# Reading a nanobody's interface with a cupin

Target, a cupin: MPTRARPDTPQALHLPRLAQGTPGEWVRLPGGNVQVVTLSGTLTGPATPGWLVCLTGEAVVDLPLNNFVRLRPGEGYHVTPEQPWTAFGTRDGTTLLLNAGESL

Starting nanobody: EVQLVESGGGVVQPGGSLRLSCAASGFTFSDNTMYWYRQAAGIERELIASIDEDGDPNYADSVKGRFTISRDNSENTMYLQMNSLRAEDTGLYYCVKFYESSDDGELSINRAHWGQGTLVTVSS

Here is the predicted structure of the unmutated complex.
């Protein structure tokens, strides 16, 4: 999609559907620092700080020192490069959104 | 009281197979997603498989195609069939259930019940 899309009619993006086309690969949204992914196997988190939010399904995010969080739809966790993380989808079609934030 | 008891670990040669079991009690097994984690010496625990209430499995890439998770709700038991075992599969294998608000009257989103683990050693 061109960066200067011609807006004939306002349209929303369905973020899980966008991500489902490339399982395991982040899809960056235009005009911002938001990217989405549909989980396929274990995803290694990027070194991008920000809010990780579950859109659909359910994920387990494993953190250092055997810590973890479970993310259900609408739940989020602030990830940082100092805490490397992985995400595992426990439902088919689990989709996460990462809203990139400031570096510390 | 939630109890998770793993069994079926042992010593096996590379390319061999093992079947692990997790006997569960103290909660409504059929209503819960169940998980297998593993841990090699000096490494953090790894989530390798899950099976939801409907019996739908998900796998880490490291085991996909070699391991099969299953459940028998009538026996409150989860299984892990491990085929084509490799040296890097050596470790303690844990059965896991996350806390739910109804399990012990506690509200905890980020806590889990862990079994004691069963040791799998893959060596020639």
């Amino acid at each position: 999609m061109p960066t200067r899309a011609r807006p004939d009619t306002p349209q929303a993006l369905h973020l899980p559907r966008l991500a489902q086309g490339t399982p395991g690969e982040w899809v960056r949204l235009p005009g911002g620092n938001v990217q989405v992914v549909t989980l396929s196997g274990t995803l290694t988190g990027p070194a991008t700080p920000g809010w990780l939010v579950c859109l659909t399904g359910e994920a387990v995010v494993d953190l250092p020192l055997n810590n973890f969080v479970r993310l259900r739809p609408g739940e989020g966790y602030h990830v940082t490069p100092e805490q490397p993380w992985t995400a595992f989808g426990t439902r088919d079609g689990t989709t996460l959104l990462l809203n990139a934030g400031e570096s510390l | 009281e939630v109890q998770l008891v793993e069994s079926g670990g042992g010593v096996v040669q590379p390319g061999g197979s093992l079947r692990l079991s997790c006997a569960a009690s103290g909660f409504t097994f059929s209503d819960n997603t169940m998980y297998w984690y593993r841990q090699a010496a000096g490494i953090e625990r790894e989530l390798i498989a899950s099976i939801d209430e409907d019996g739908d499995p998900n796998y880490a890439d490291s085991v996909k195609g070699r391991f099969t998770i299953s459940r028998d709700n009538s026996e409150n038991t989860m299984y892990l069939q491990m085929n084509s075992l490799r040296a890097e599969d050596t470790g303690l294998y844990y059965c896991v259930k996350f806390y739910e608000s109804s399990d012990d009257g506690e509200l905890s989103i980020n806590r889990a019940h862990w079994g004691q683990g069963t040791l799998v050693t893959v060596s020639s």

The site spans the target's strands, including Val60, Asp62, Phe68, Arg70, Glu75 and Phe88, and loops that carry Arg72, Thr90 and Arg91. The nanobody meets it with framework residues and all three binding loops, CDR1 to CDR3. Numbering runs sequentially along each chain and follows no antibody scheme. Every structure and outcome here is computed, not measured. Each design mutates the running best, initially the starting nanobody, and is compared with it.

## The strand face and the Thr90 loop

What happens on mutating phenylalanine 98 to aspartate, in CDR3?

Result: The design is predicted to bind far more weakly and is set aside. Phe98 rests against the target's Val60, Phe68 and Arg70, whereas the aspartate variant cannot be placed reliably. A carboxylate could in principle pair with Arg70, but burying it beside nonpolar side chains probably costs too much.

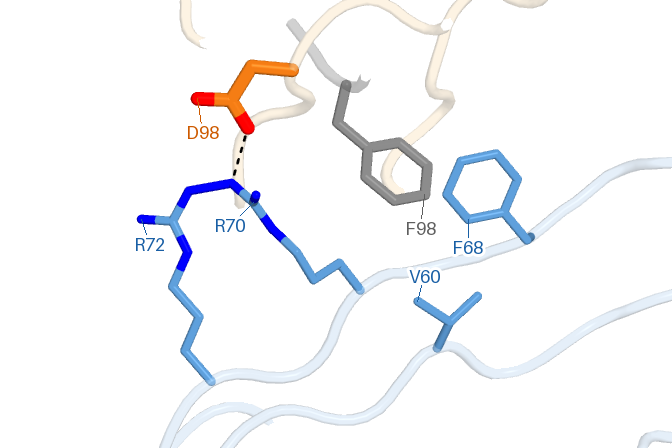
Phenylalanine 98 to aspartate, with the old side chain gray, the new one orange, and target Val60, Phe68, Arg70 and Arg72 blue. Here and below, any dashes link polar atoms that lie close in one sampled model; a bond that most other predictions lack is treated as absent in the text.

How does asparagine 58 to tyrosine fare, in CDR2?

Result: It scores far below the running best. Asn58 lies against the target's Phe88 and Thr90, and with tyrosine there is no dependable model of the complex. The ring may be too bulky for that space.

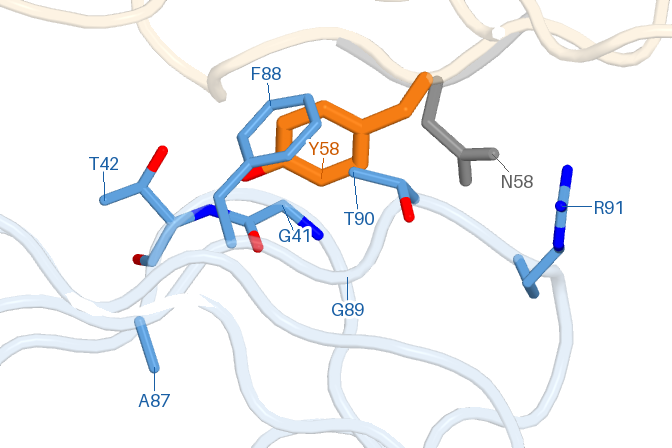
Asparagine 58 to tyrosine, overlaid on the earlier pose near target Phe88 and Thr90.

What if asparagine 58 to tyrosine comes with asparagine 110 to tryptophan, in CDR3?

Result: The predicted loss is again large, and neither mutation is kept. Asn110 only grazes the target's Phe68, and the new side chains cannot be located with confidence. Since Tyr58 alone brings a large loss, this says little about tryptophan.

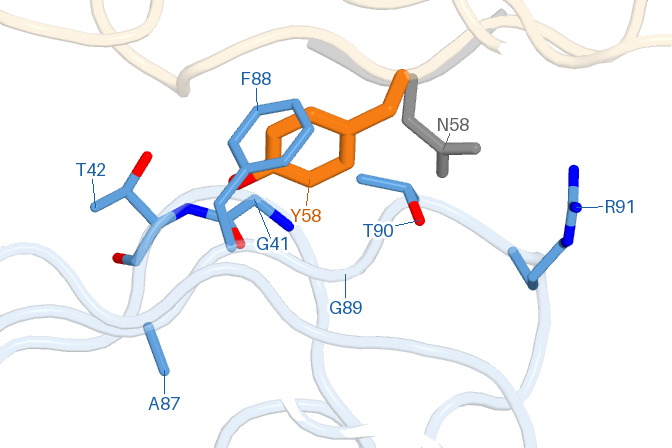
This design's asparagine 58 to tyrosine, overlaid on the earlier pose near target Phe88 and Thr90.

## The charged rim and the loops around it

What follows from glutamate 100 to aspartate with serine 108 to valine, both in CDR3?

Result: The modelled interface improves, and this becomes the running best. Glu100 forms a salt bridge with the target's Arg70, while the shorter Asp100 pairs with both Arg70 and Arg72. Val108 leans on the target's Glu75, where serine has no lasting contact. Either mutation, or both, could be responsible.

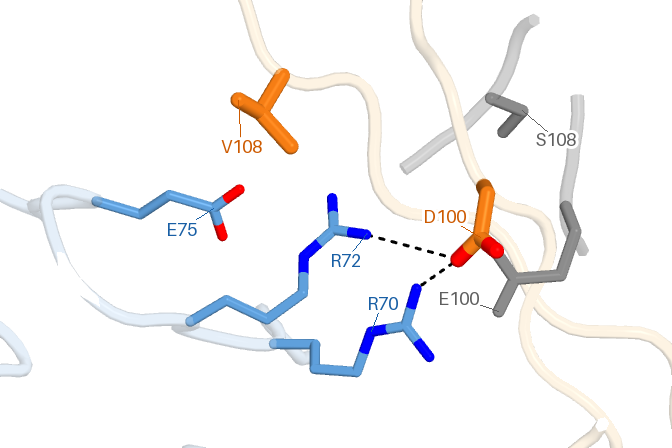
Glutamate 100 to aspartate and serine 108 to valine, with target Arg70, Arg72 and Glu75.

What about proline 57 to arginine in CDR2, with glutamate 106 to tryptophan in CDR3?

Result: The design scores above the running best, so both mutations carry forward. Neither position holds a steady contact with the target before or after, which leaves the gain unexplained by contacts.

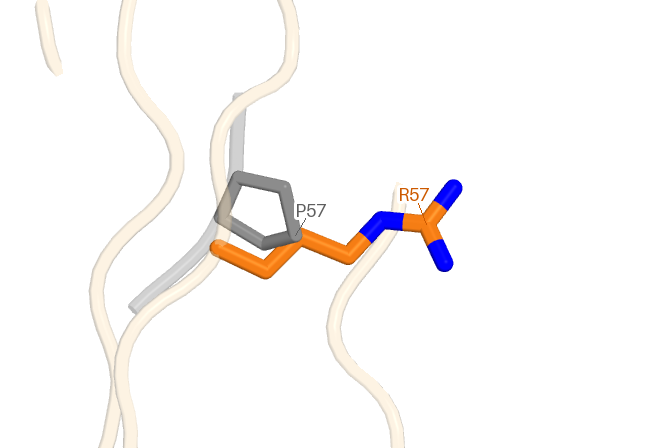
Proline 57 to arginine, with no target residue near enough to draw.

How does CDR2 take aspartate 52 to asparagine together with asparagine 58 to glutamine?

Result: Predicted binding is essentially unchanged, and the running best stays. Asp52's salt bridge with the target's Arg91 gives way to faint contact with Thr90 and Arg91. Gln58 still meets the target's Phe88 and Thr90 and also reaches Arg91. Both mutations may be mild, or their effects may cancel.

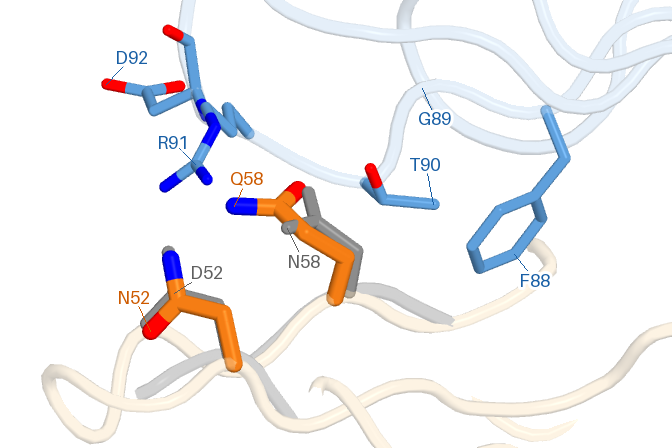
Aspartate 52 to asparagine and asparagine 58 to glutamine, with target Phe88, Thr90 and Arg91.

## CDR3 against the target's Phe68 and Arg70

What does phenylalanine 98 to tryptophan do?

Result: The modelled interface deteriorates sharply, so Phe98 stays. Tryptophan touches the same target residues, Val60, Phe68 and Arg70. Elsewhere, the nanobody's Tyr35 loses contact with Val60, and its Asn58 gains contact with the target's Gly89. The larger ring may shift how the nanobody sits, which would suggest that size matters here as well as nonpolar character.

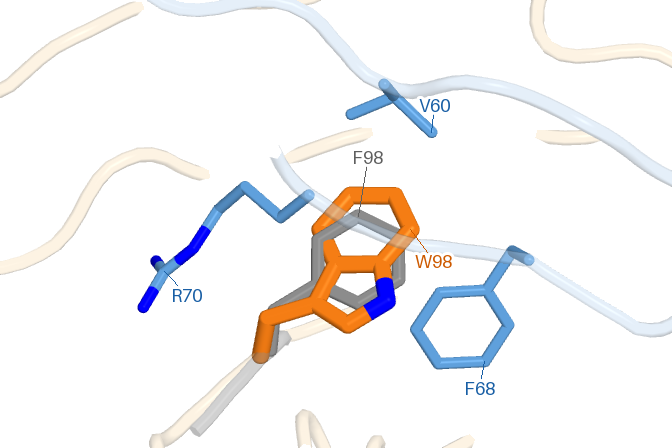
Phenylalanine 98 to tryptophan, with target Val60, Phe68 and Arg70.

Further along CDR3, what comes of asparagine 110 to aspartate?

Result: The design is predicted to bind more tightly and becomes the running best. By this stage Asn110 touches the target's Phe68, Val69 and Arg70 and hydrogen-bonds to Arg70's backbone. Asp110 gives up that bond and Val69, stays against Phe68 and Arg70, and forms salt bridges with Arg70 and Arg72. The nanobody's Val108 also regains its contact with the target's Glu75. As the two side chains are nearly the same size, matching the arginines' positive charge is the likely benefit.

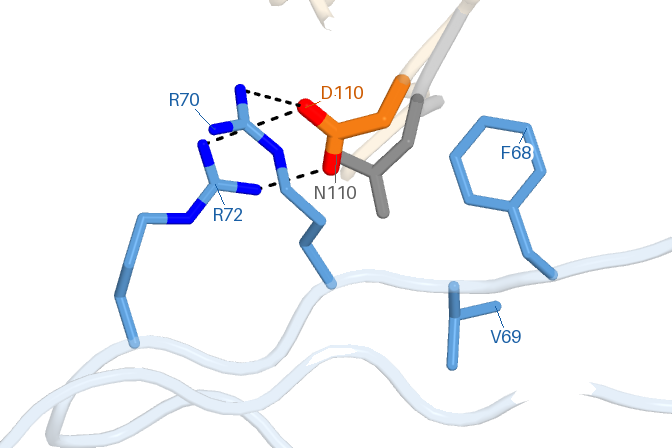
Asparagine 110 to aspartate, with target Phe68, Val69, Arg70 and Arg72.

In the same loop, what about tyrosine 99 to serine with valine 108 to tryptophan?

Result: A large predicted loss follows, and both are dropped. Position 99 skims the target's Arg70 either way, and Trp108 meets the target's Glu75 as valine does. These contacts neither explain the loss nor show which mutation causes it.

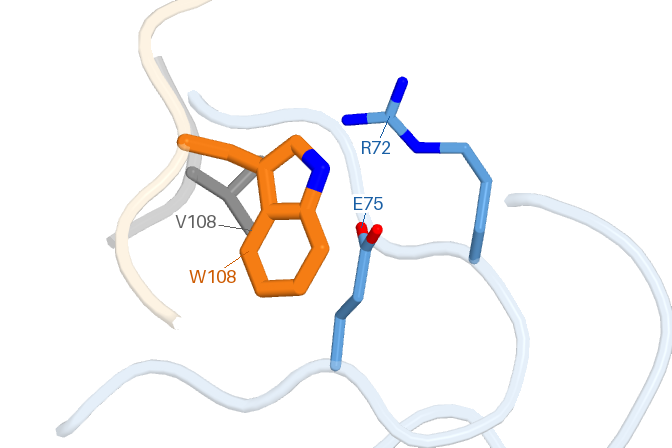
Valine 108 to tryptophan, with target Arg72 and Glu75.

Where does aspartate 110 to glutamine lead?

Result: It scores below the running best, so Asp110 remains. Glutamine still lies against the target's Phe68 and Arg70, but hydrogen bonds to Arg70's side chain and backbone replace the salt bridges with Arg70 and Arg72. Elsewhere, the nanobody's Tyr35 hydrogen-bonds to target Glu58, its Asn58 touches target Gly89, and its Asp100 pairs with Arg70 again. These additions fall short, supporting the inference that charge matters at 110.

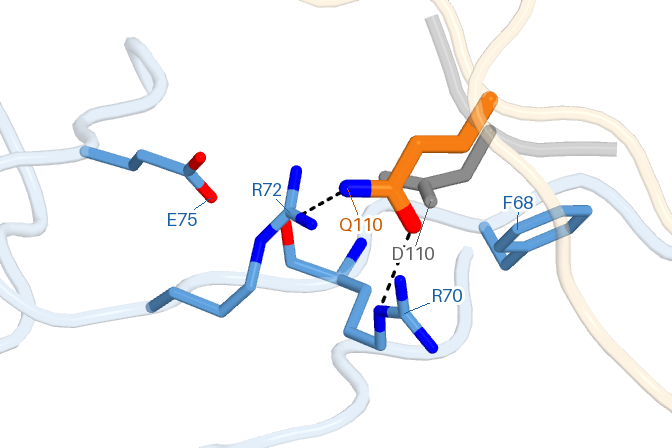
Aspartate 110 to glutamine, with target Phe68, Arg70, Arg72 and Glu75.

## Around the target's Thr90 and Val60

What is the effect of serine 50 to lysine, in CDR2?

Result: The design is predicted to bind much more weakly and is discarded. Little Ser50 sits against the target's Thr90, and the lysine variant finds no convincing placement. A long, positive side chain probably lacks room, and the target's nearby Arg91 may repel it.

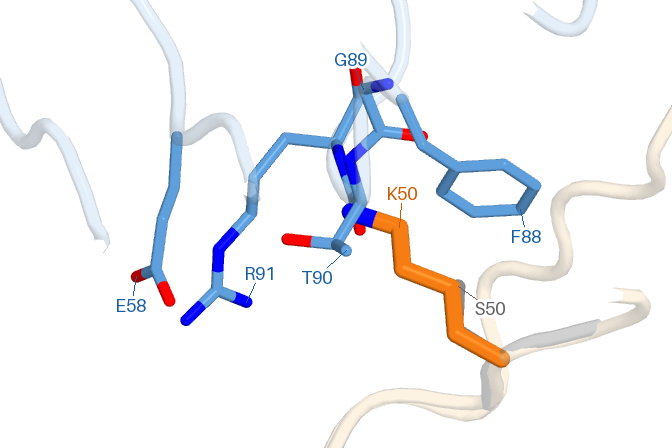
Serine 50 to lysine, overlaid on the earlier pose near target Glu58, Thr90 and Arg91.

And tyrosine 35 to glutamate in CDR1, with serine 50 to histidine?

Result: This pair scores far below the running best and is not kept. Tyr35 covers the target's Val60 and Thr90, with Ser50 also against Thr90, but the variant's binding geometry is uncertain. Losing the aromatic cover, adding charge near the target's Glu58 or crowding position 50 could each contribute.

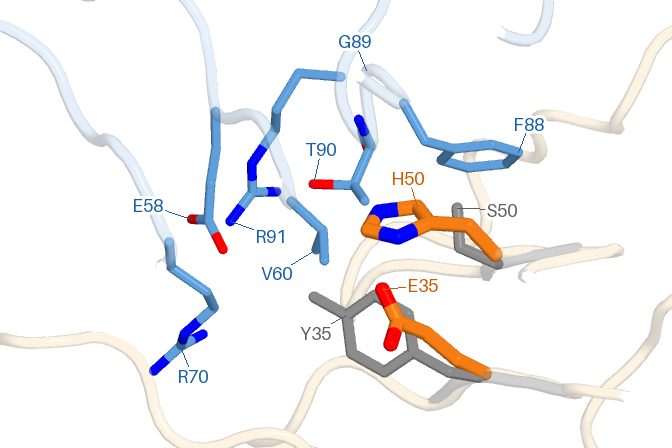
Tyrosine 35 to glutamate and serine 50 to histidine, overlaid on the earlier pose near target Glu58, Val60 and Thr90.

How does asparagine 58 to aspartate turn out?

Result: The predicted loss is large, and Asn58 stays. In the running best it touches the target's Phe88 and Thr90 and hydrogen-bonds to Thr90's backbone. The aspartate variant yields no trustworthy complex. Size hardly changes, so the likelier cause is a partly buried charge or the loss of the amide's hydrogen-bond donor. The same substitution thus has opposite predicted effects at 58 and 110.

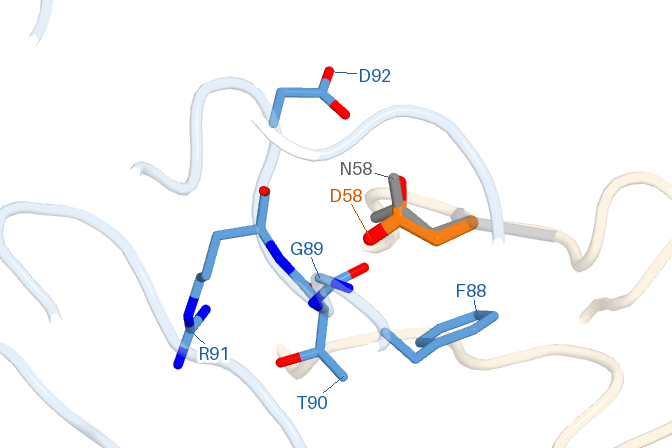
Asparagine 58 to aspartate, overlaid on the earlier pose near target Phe88, Thr90 and Asp92.

What of tyrosine 35 to phenylalanine, combined with asparagine 58 to lysine?

Result: The modelled interface deteriorates greatly, and neither carries forward. Phenylalanine removes the hydroxyl from the ring covering the target's Val60 and Thr90, while lysine replaces the amide bonded to Thr90's backbone. The new contacts cannot be read reliably. Other results at 58 cast suspicion on lysine, but neither mutation is tested alone.

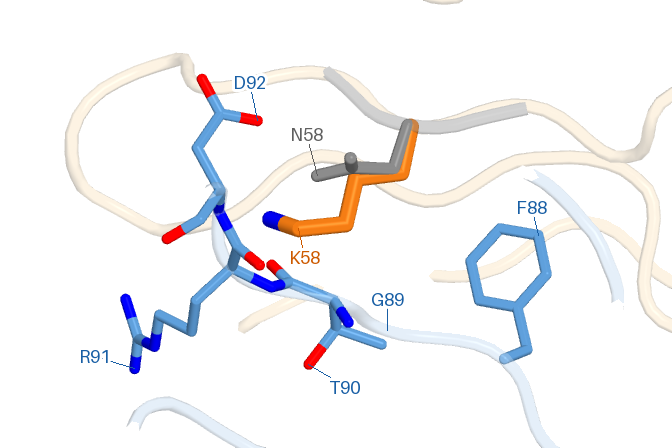
Asparagine 58 to lysine, overlaid on the earlier pose near target Phe88, Thr90 and Arg91.

Back in CDR3, how do phenylalanine 98 to leucine and tyrosine 99 to arginine perform?

Result: Together they score far below the running best, which stands. Leu98 keeps the target's Phe68 and Arg70 but no longer reaches Val60. Arg99, like tyrosine, only brushes Arg70, and the nanobody's Asn58 picks up target Gly89. Poorer filling at 98 or positive charge near Arg70 could account for the loss.

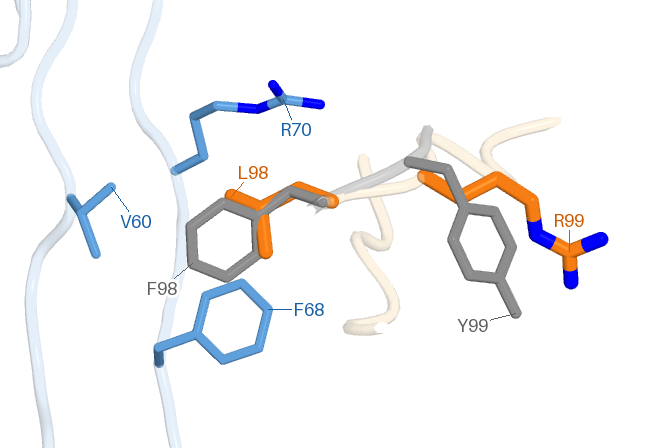
Phenylalanine 98 to leucine and tyrosine 99 to arginine, with target Val60, Phe68 and Arg70.

What happens with asparagine 58 to phenylalanine plus valine 108 to isoleucine?

Result: The design is predicted to bind far more weakly and is set aside. Asn58's hydrogen bond to the target's Thr90 is impossible for phenylalanine, and the model is too uncertain to show whether Ile108 still meets target Glu75. The outcome echoes tyrosine at 58, although isoleucine may contribute.

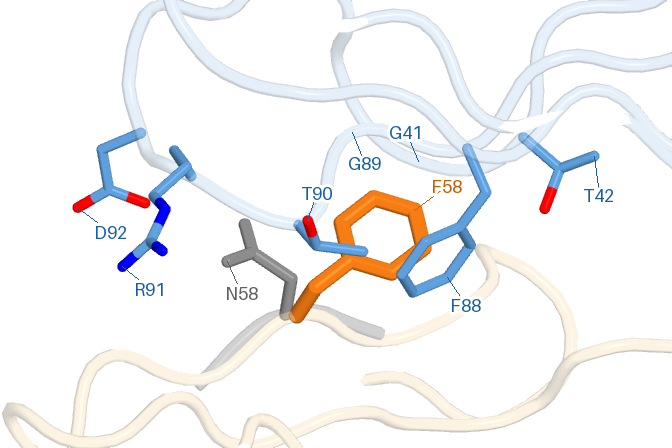
Asparagine 58 to phenylalanine, overlaid on the earlier pose near target Phe88, Gly89 and Thr90.

## The whole interface

The best design overall is: EVQLVESGGGVVQPGGSLRLSCAASGFTFSDNTMYWYRQAAGIERELIASIDEDGDRNYADSVKGRFTISRDNSENTMYLQMNSLRAEDTGLYYCVKFYDSSDDGWLVIDRAHWGQGTLVTVSS

It scores far above the start, with a confidently modelled interface. It carries proline 57 to arginine, glutamate 100 to aspartate, glutamate 106 to tryptophan, serine 108 to valine and asparagine 110 to aspartate.

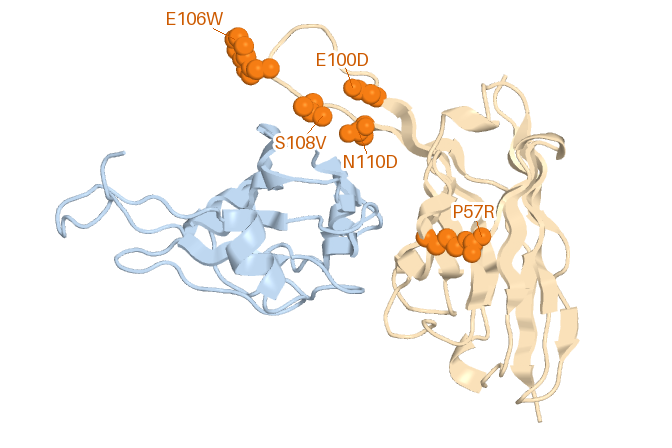
The final complex, with the target pale blue, the nanobody pale orange and side chains that differ from the start as orange spheres.

What, then, does this target want from a binder? The predictions favor phenylalanine at 98, spanning the target's Val60, Phe68 and Arg70, and aspartate at 110, paired with Arg70 and Arg72. Around the target's Thr90 they favor a neutral amide at 58 and a small residue at 50. Tyr35 also covers this patch, though it is never mutated alone. Asp100 with Val108, and Arg57 with Trp106, are supported only as pairs, and of these only Val108 steadily touches the target in the final model.

Other contacts are present but less tested. The nanobody's Asp52 and Glu53 pair with target Arg91, although the charge at 52 seems dispensable alongside Gln58. In the framework, left unmutated, Tyr37 hydrogen-bonds to target Asp62, Glu44 and Arg45 meet the target loop at Leu65 and Asn66, and Leu47 covers target Val60 and Phe88.

The predictions argue against aspartate or a larger ring at 98, aromatic or charged side chains at 58, bulk at 50, and giving up the negative charge at 110. Overall, they favor a close, uncharged fit over the target's Val60, Phe88 and Thr90, with acidic side chains placed where its arginines can reach them.